A helical minibinder against a bacterial N-acetyltransferase

A tyrosine on a strand of this bacterial N-acetyltransferase was the lone aromatic residue in a largely polar site, flanked by a helix and by loops. All structures and binding effects described here were computed, so experiments might show something different.

Target sequence: MNGYKLRSATNADSDAIKELVFAVLREYRLQPDPDGTDSDLRDIETNYLRSGGCFDVLVDSCGAIVGTVGLYPIDSATCELRKMYLSRQVRGRGQGRWLLEHALARAKEIGFQRIVLETASVLKEAIVLYTRYGFRPYQAPHLSHRCDGAYILALF

Starting binder, 68 residues: RLTREERIAAARGRLERFAAIRLRVIEELGREKDLSDPEDRREYESFAAESYRHIAISRAALLELIAQ

Computed backbone of the complex, before any changes:
């Protein structure tokens, strides 16, 4: 997209990523959980990059992080889409679609057979987007405390 | 289309790669972290526990495929 680029995150990005993720959660009145659900952000390199997944950031022309997306390997065939968020200033211009398309392409490239996600119903724009890309609701064994729905897509 | 034998071989290969990655990182974290520090110990133990759980899930899926 014009003026924006995707790049892989490193642990040097951890504070900026946390700031964006927590700001978006609070905007939707969802609770950040830095010692639980969001503890993976303390060591992105270990939890995502070294573990066979990825974590990418969307940066603007000044290099500021304005979006995030992670693929967390939860088993040998399945990754979980995590932390797909955009700052307010970049929403509504197709950036969410581009981020999702990127994540799906990366999941296929890495070799995952399916992708899952958990979400909250208040994130209505995201749910519409997931549904357009073929994600379907499914019964997850359990959900994180801020999530009320789970979705799945077969990649092959 | 893949045959049953080919699907089993592919699933076994994915399990082996996944397990090798996770076990290697567990070993590396054990050397990198200060396990006398509570935060480092918590992070190490959490990663290890999650890795073993995910490997077990993958193994169960493979066994079910073999049993079909």

The binder presented two helices to the site. The first ran from target Gln113 and Ser76, past Ser51, to Arg50 and Thr46, while the second reached the strand bearing target Tyr72 and Ile74. Each round introduced mutations into the parent sequence, meaning the best design up to that point.

Round 1 tested R14H+F18Y in the first helix, where binder Arg14 lay against target Ser76 and Gln113, and binder Phe18 against target Pro73, Asp75 and Ser76. The predicted effect was strongly negative, and no reliable binding arrangement emerged. Either the shorter reach of histidine or the added hydroxyl could have disturbed this patch.

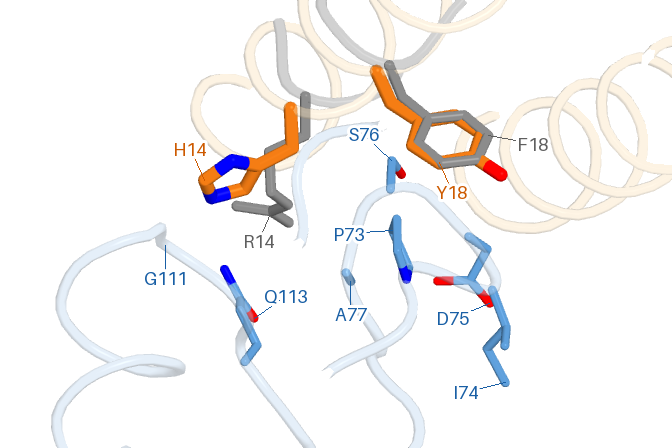
R14H+F18Y is shown with old side chains in gray, new ones in orange, and target residues, including Pro73, Asp75, Ser76 and Gln113, in blue. Each close-up shows one of several predicted models, with close polar atoms joined by dashes; the description keeps to bonds found in a majority of the models.

Round 2, F18W+E43Y, changed the same phenylalanine along with binder Glu43, a second-helix residue that grazed target Arg42. The variant scored far below the parent sequence and could not be placed with confidence. Tryptophan may have been too bulky, although the tyrosine could also have contributed.

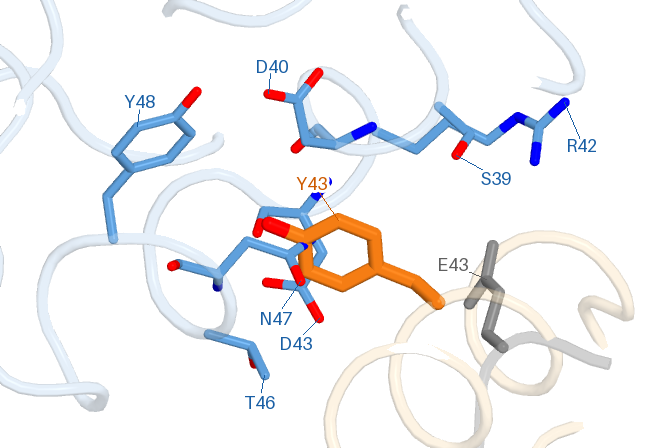
E43Y is overlaid on the parent pose near target Arg42, Asp43 and Thr46.

In round 3, F18R+I21N replaced binder Phe18 and Ile21, the latter resting on target Ser51. The result was greatly inferior by the score, with no dependable pose. Making two hydrophobic side chains polar probably weakened the packing face of the first helix.

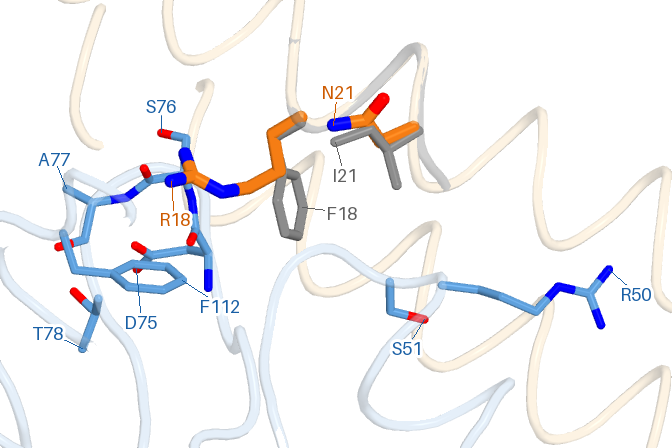
F18R+I21N is overlaid on the parent pose beside target Ser51, Asp75 and Ser76.

Round 4 introduced L15Y alone, at a first-helix leucine that only brushed target Ser76. The predicted effect was positive, and L15Y was carried forward. The tyrosine touched that serine just as lightly, while binder Arg14 lost its packing there and binder His54 lost a hydrogen bond to the backbone of target Ile74. These contacts did not explain the gain.

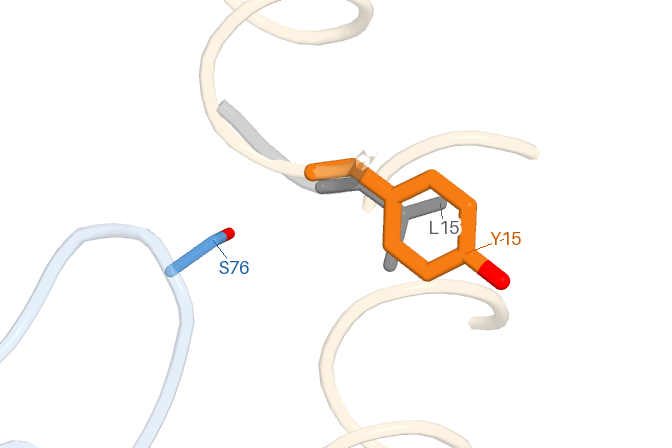
L15Y is shown with target Ser76.

Round 5 combined F18I+E50P. Binder Phe18 now rested on target Asp75 and Ser76, and binder Glu50, in the second helix, hydrogen-bonded to target Tyr72. The pair scored far below the parent sequence, leaving the binder's placement uncertain. Proline probably disrupted the helix as well as removing that bond, but its effect was not separated from the loss of the ring.

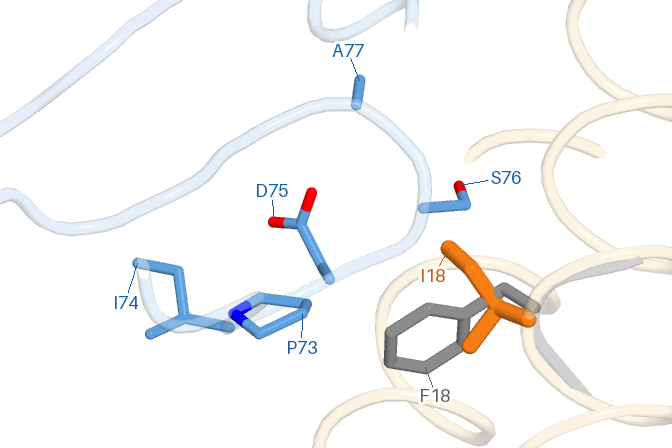
F18I is overlaid on the parent pose along target Pro73 to Ala77.

Round 6 paired F18Y+L29M, altering the ring over target Asp75 and Ser76 and the first-helix leucine against target Thr46. By the score, the variant was much inferior. Yet binder Tyr18 packed along target Pro73 to Ser76 and hydrogen-bonded to the Pro73 backbone, and the methionine kept the leucine's contact. Binder Arg22 and His54 lost packing on target Ser51 and Tyr72, respectively, so the local gains may have cost fit elsewhere.

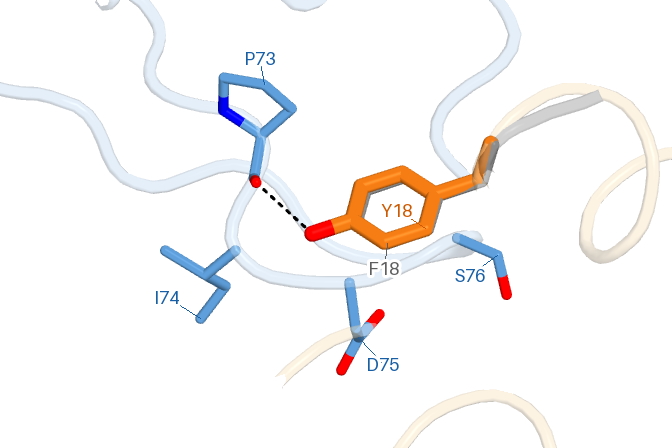
F18Y is shown against target Pro73, Ile74, Asp75 and Ser76.

The mutations in round 7 were R14K+R22L. Binder Arg14 touched target Gln113, while binder Arg22, also in the first helix, lay on target Ser51 and hydrogen-bonded to the Pro73 backbone. The predicted effect was strongly negative, and no trustworthy pose was found. A leucine side chain cannot donate that bond, which may have mattered, as may the change to lysine.

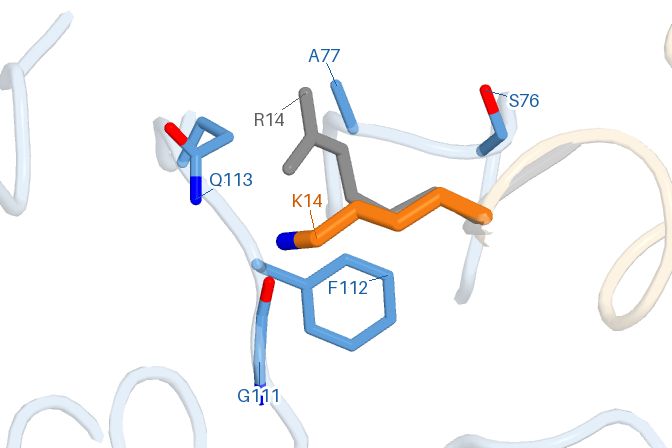
R14K is overlaid on the parent pose near target Ser76, Gly111 and Gln113.

Round 8 applied L29F+E32D at the end of the first helix, where the leucine met target Thr46 and the glutamate formed a salt bridge with target Arg50. This design scored below the parent sequence. The phenylalanine scarcely reached the threonine and the aspartate held no lasting contact, though contacts formed elsewhere. The rigid ring may have fitted poorly, and aspartate was probably too short for the bridge.

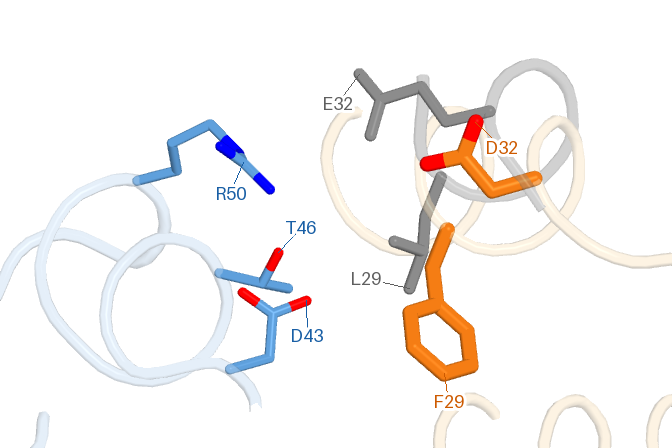
L29F+E32D is shown with target Asp43, Thr46 and Arg50.

In round 9, F18H+R22F replaced the ring on target Asp75 and Ser76 and the arginine spanning target Ser51 and Pro73. The variant was far inferior by the score and had no credible bound arrangement. A more polar ring at binder position 18 and a nonpolar one at 22 may both have been mismatched to their surroundings.

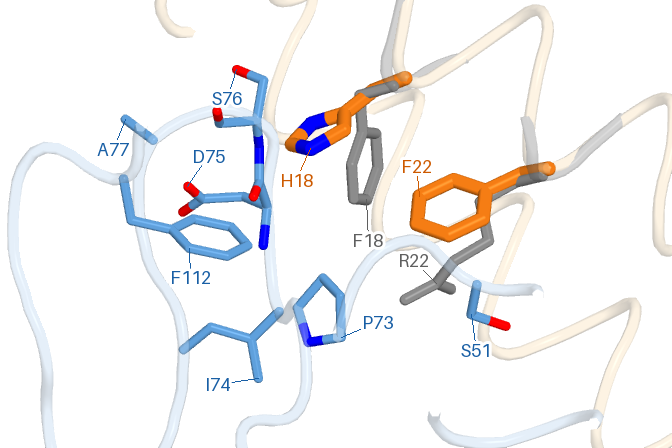
F18H+R22F is overlaid on the parent pose near target Ser51, Pro73, Asp75 and Ser76.

Round 10, R22F+K33S, changed that arginine together with binder Lys33, a loop residue in marginal contact with target Asp43. It scored far below the parent sequence, again without a reliable pose. Since the lysine touched so little, losing the hydrogen bond at binder position 22 seemed the likelier cause, although this was not isolated.

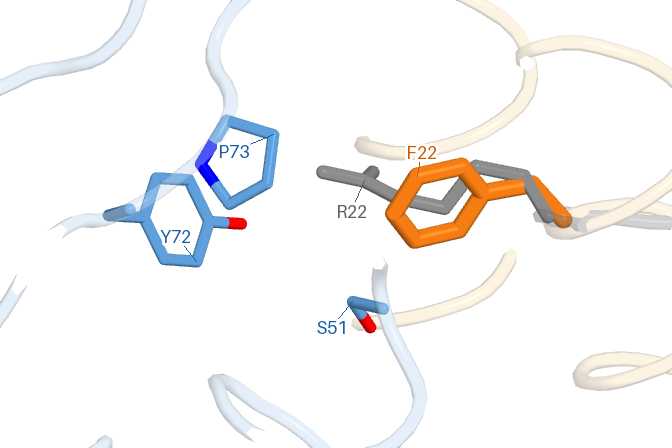
R22F is overlaid on the parent pose beside target Ser51, Tyr72 and Pro73.

Round 11 tested F18L+F47Y, in which binder Phe18 had covered target Asp75 and Ser76, and second-helix Phe47 had rested on target Thr46. The predicted effect was negative. The tyrosine added packing on target Asn47 and a hydrogen bond to Ser51, but the leucine retained only Asp75, and binder Ser58 lost its bond to the target Ser76 backbone. Rearrangement around that loop may have outweighed the new contacts.

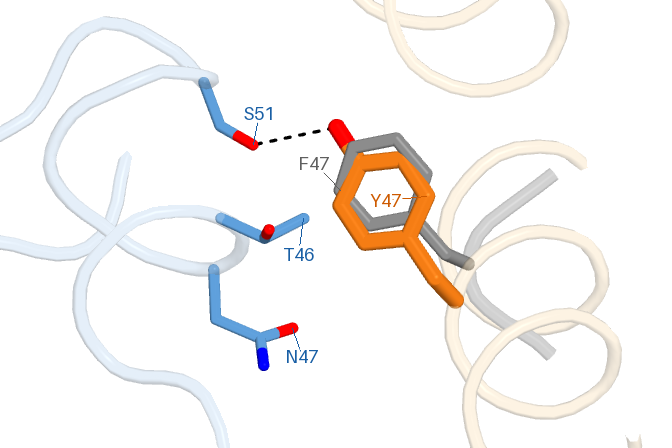
F47Y is shown with target Thr46, Asn47 and Ser51.

Round 12 made the single mutation E50R, reversing the charge of the residue bonded to target Tyr72. The design scored far below the parent sequence, and its position on the target was unresolved. Arginine seemed not to suit this background, perhaps because of crowding or repulsion near binder Arg22 and His54.

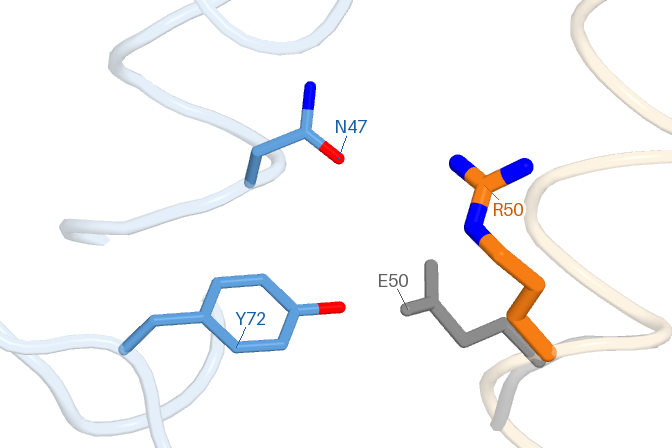
E50R is overlaid on the parent pose near target Asn47 and Tyr72.

In round 13, E32D+E50D shortened the glutamates that engaged target Arg50 and Tyr72. The predicted effect was strongly negative. Binder Asp50 kept the hydrogen bond, but Asp32 lost the salt bridge, and binder His54 no longer packed against the target tyrosine. As in round 8, binder position 32 appeared to need the reach of glutamate.

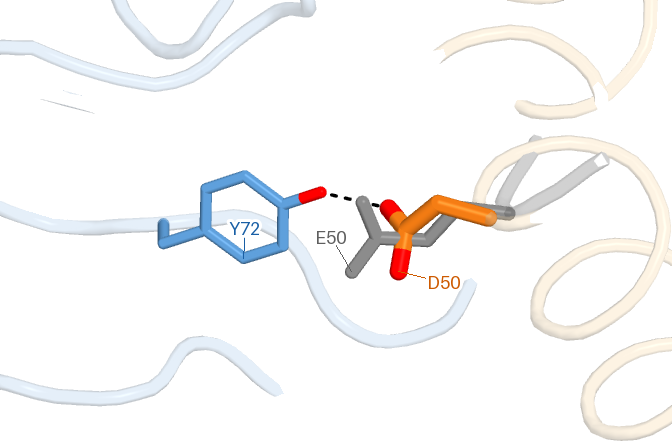
E50D is shown with target Tyr72.

Round 14 introduced R14V+F47L, placing smaller side chains where the binder met target Gln113 and Thr46. The variant was greatly inferior by the score. Neither new residue maintained contact, and the binder adopted a different pose, suggesting that these widely separated positions helped to orient it.

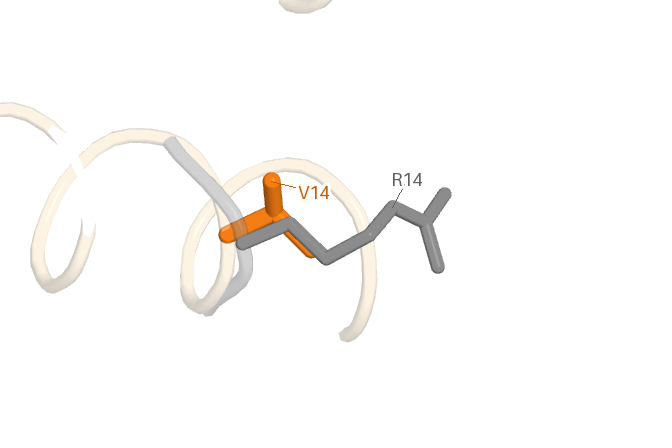
R14V is shown with the old binder laid onto the new pose and no target residue near enough to draw.

Round 15, Y15L+E43K, restored the leucine beside target Ser76 and replaced binder Glu43, which in this parent formed a salt bridge with target Arg42. It scored far below the parent sequence. The leucine remained peripheral and the lysine found no stable partner. Undoing the gain of round 4 and putting a positive charge near an arginine probably both contributed.

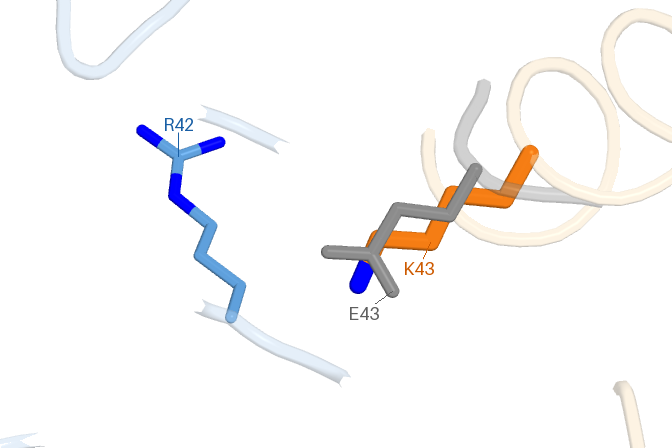
E43K is shown with target Arg42.

Round 16 tested R22Q+V25T. Binder Arg22 contacted target Ser51 and the Pro73 backbone, and binder Val25, a helical turn away, lay against target Arg50. The predicted effect was positive, and both mutations entered the parent sequence. The glutamine hydrogen-bonded to the backbone of target Ser51 and the threonine to that of Arg50, while binder Ile57 gained packing on target Asp75. Neutral polar side chains plausibly suited the exposed backbone at the end of this target helix, though neither could be credited alone.

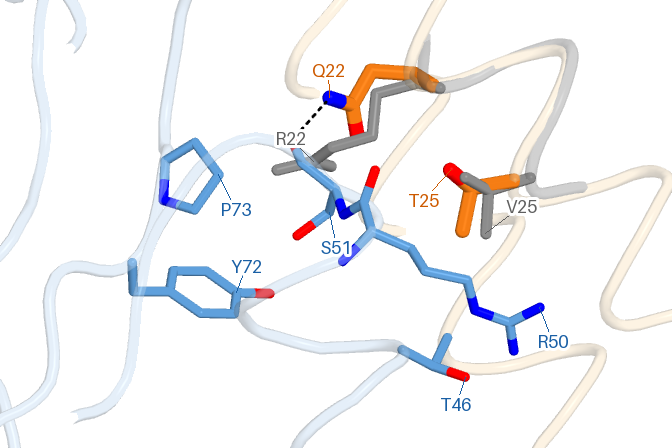
R22Q+V25T is shown with target Thr46, Arg50, Ser51, Tyr72 and Pro73.

In round 17, I21P+E43R replaced the isoleucine on target Ser51 and the glutamate paired with target Arg42. By the score, the design was far inferior. The proline only skimmed target Arg50, and the new arginine packed against target Arg42, bringing like charges together. Helix distortion and repulsion were both likely costs.

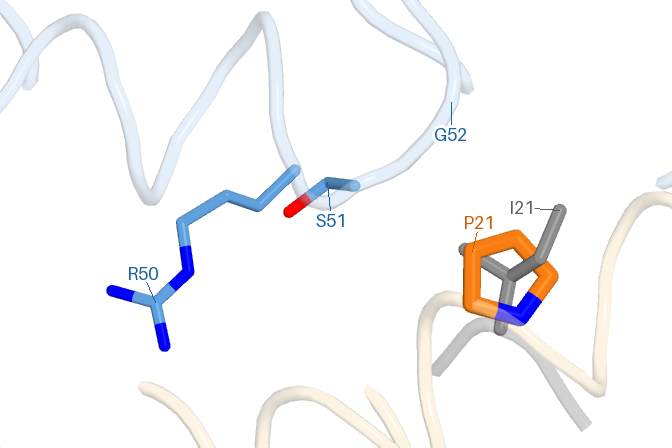
I21P is shown with target Arg50, Ser51 and Gly52.

Round 18 combined E50R+H54Q in the second helix, where the glutamate bonded to target Tyr72 and the histidine lay against Tyr72 and Ile74. The variant scored above the parent sequence and replaced it. Binder Arg50 hydrogen-bonded to target Asn47, Ser51 and Tyr72, as well as the Asn47 backbone, and packed against the tyrosine. Binder Gln54 bonded to the target Pro73 backbone and stayed on Ile74, although binder Glu43 lost its salt bridge. Since E50R alone had been strongly negative, H54Q, the intervening R22Q+V25T, or both probably allowed the long arginine to link the target's helix and strand.

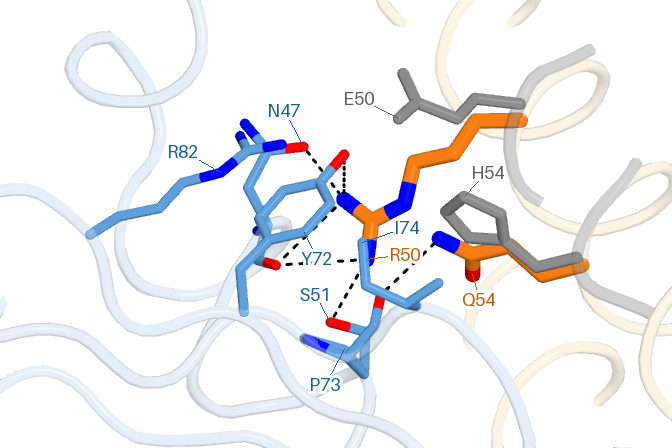
E50R+H54Q is shown with target Asn47, Ser51, Tyr72, Pro73 and Ile74.

The best design overall carried L15Y+R22Q+V25T+E50R+H54Q. It scored far above the starting binder, and its interface was predicted with confidence.

Final sequence: RLTREERIAAARGRYERFAAIQLRTIEELGREKDLSDPEDRREYESFAARSYRQIAISRAALLELIAQ

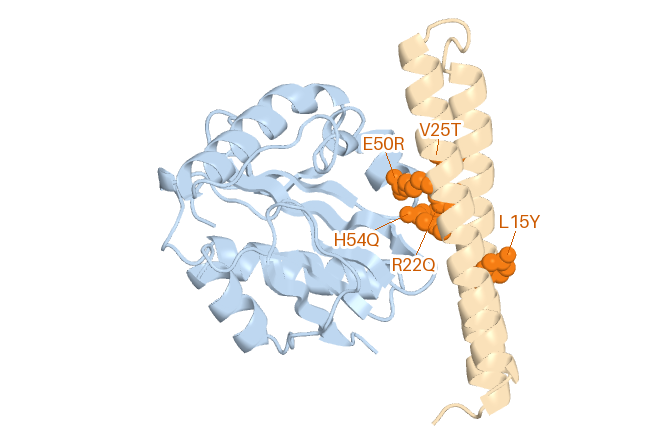
The whole final complex is shown with the target in pale blue, the binder in pale orange, and side chains that differ from the start as orange spheres.

For this target, the predictions favored a hydrogen-bonded center surrounded by packing contacts. Binder Gln22, Thr25, Gln54 and Ser58 offered neutral polar groups to the target backbone, and binder Arg50 joined target Asn47, Ser51 and Tyr72, though it was favored only alongside the glutamines and threonine. Around them, the preferred binder kept hydrophobic Phe18 and Ile57 at target Asp75, Ile21 at target Ser51, and Leu29 and Phe47 at target Thr46. Long side chains served the edges, with binder Glu28 and Glu32 reaching target Arg50 and binder Arg14 reaching target Gln113. Binder Tyr15 was favored without an evident interface reason.

The predictions disfavored every variant that replaced binder Phe18, as well as those with proline in a helix, a hydrophobic residue at binder position 22, aspartate at 32, or a positive charge at 43 opposite target Arg42. Each of these came with another mutation, so they were patterns to avoid rather than individually established penalties.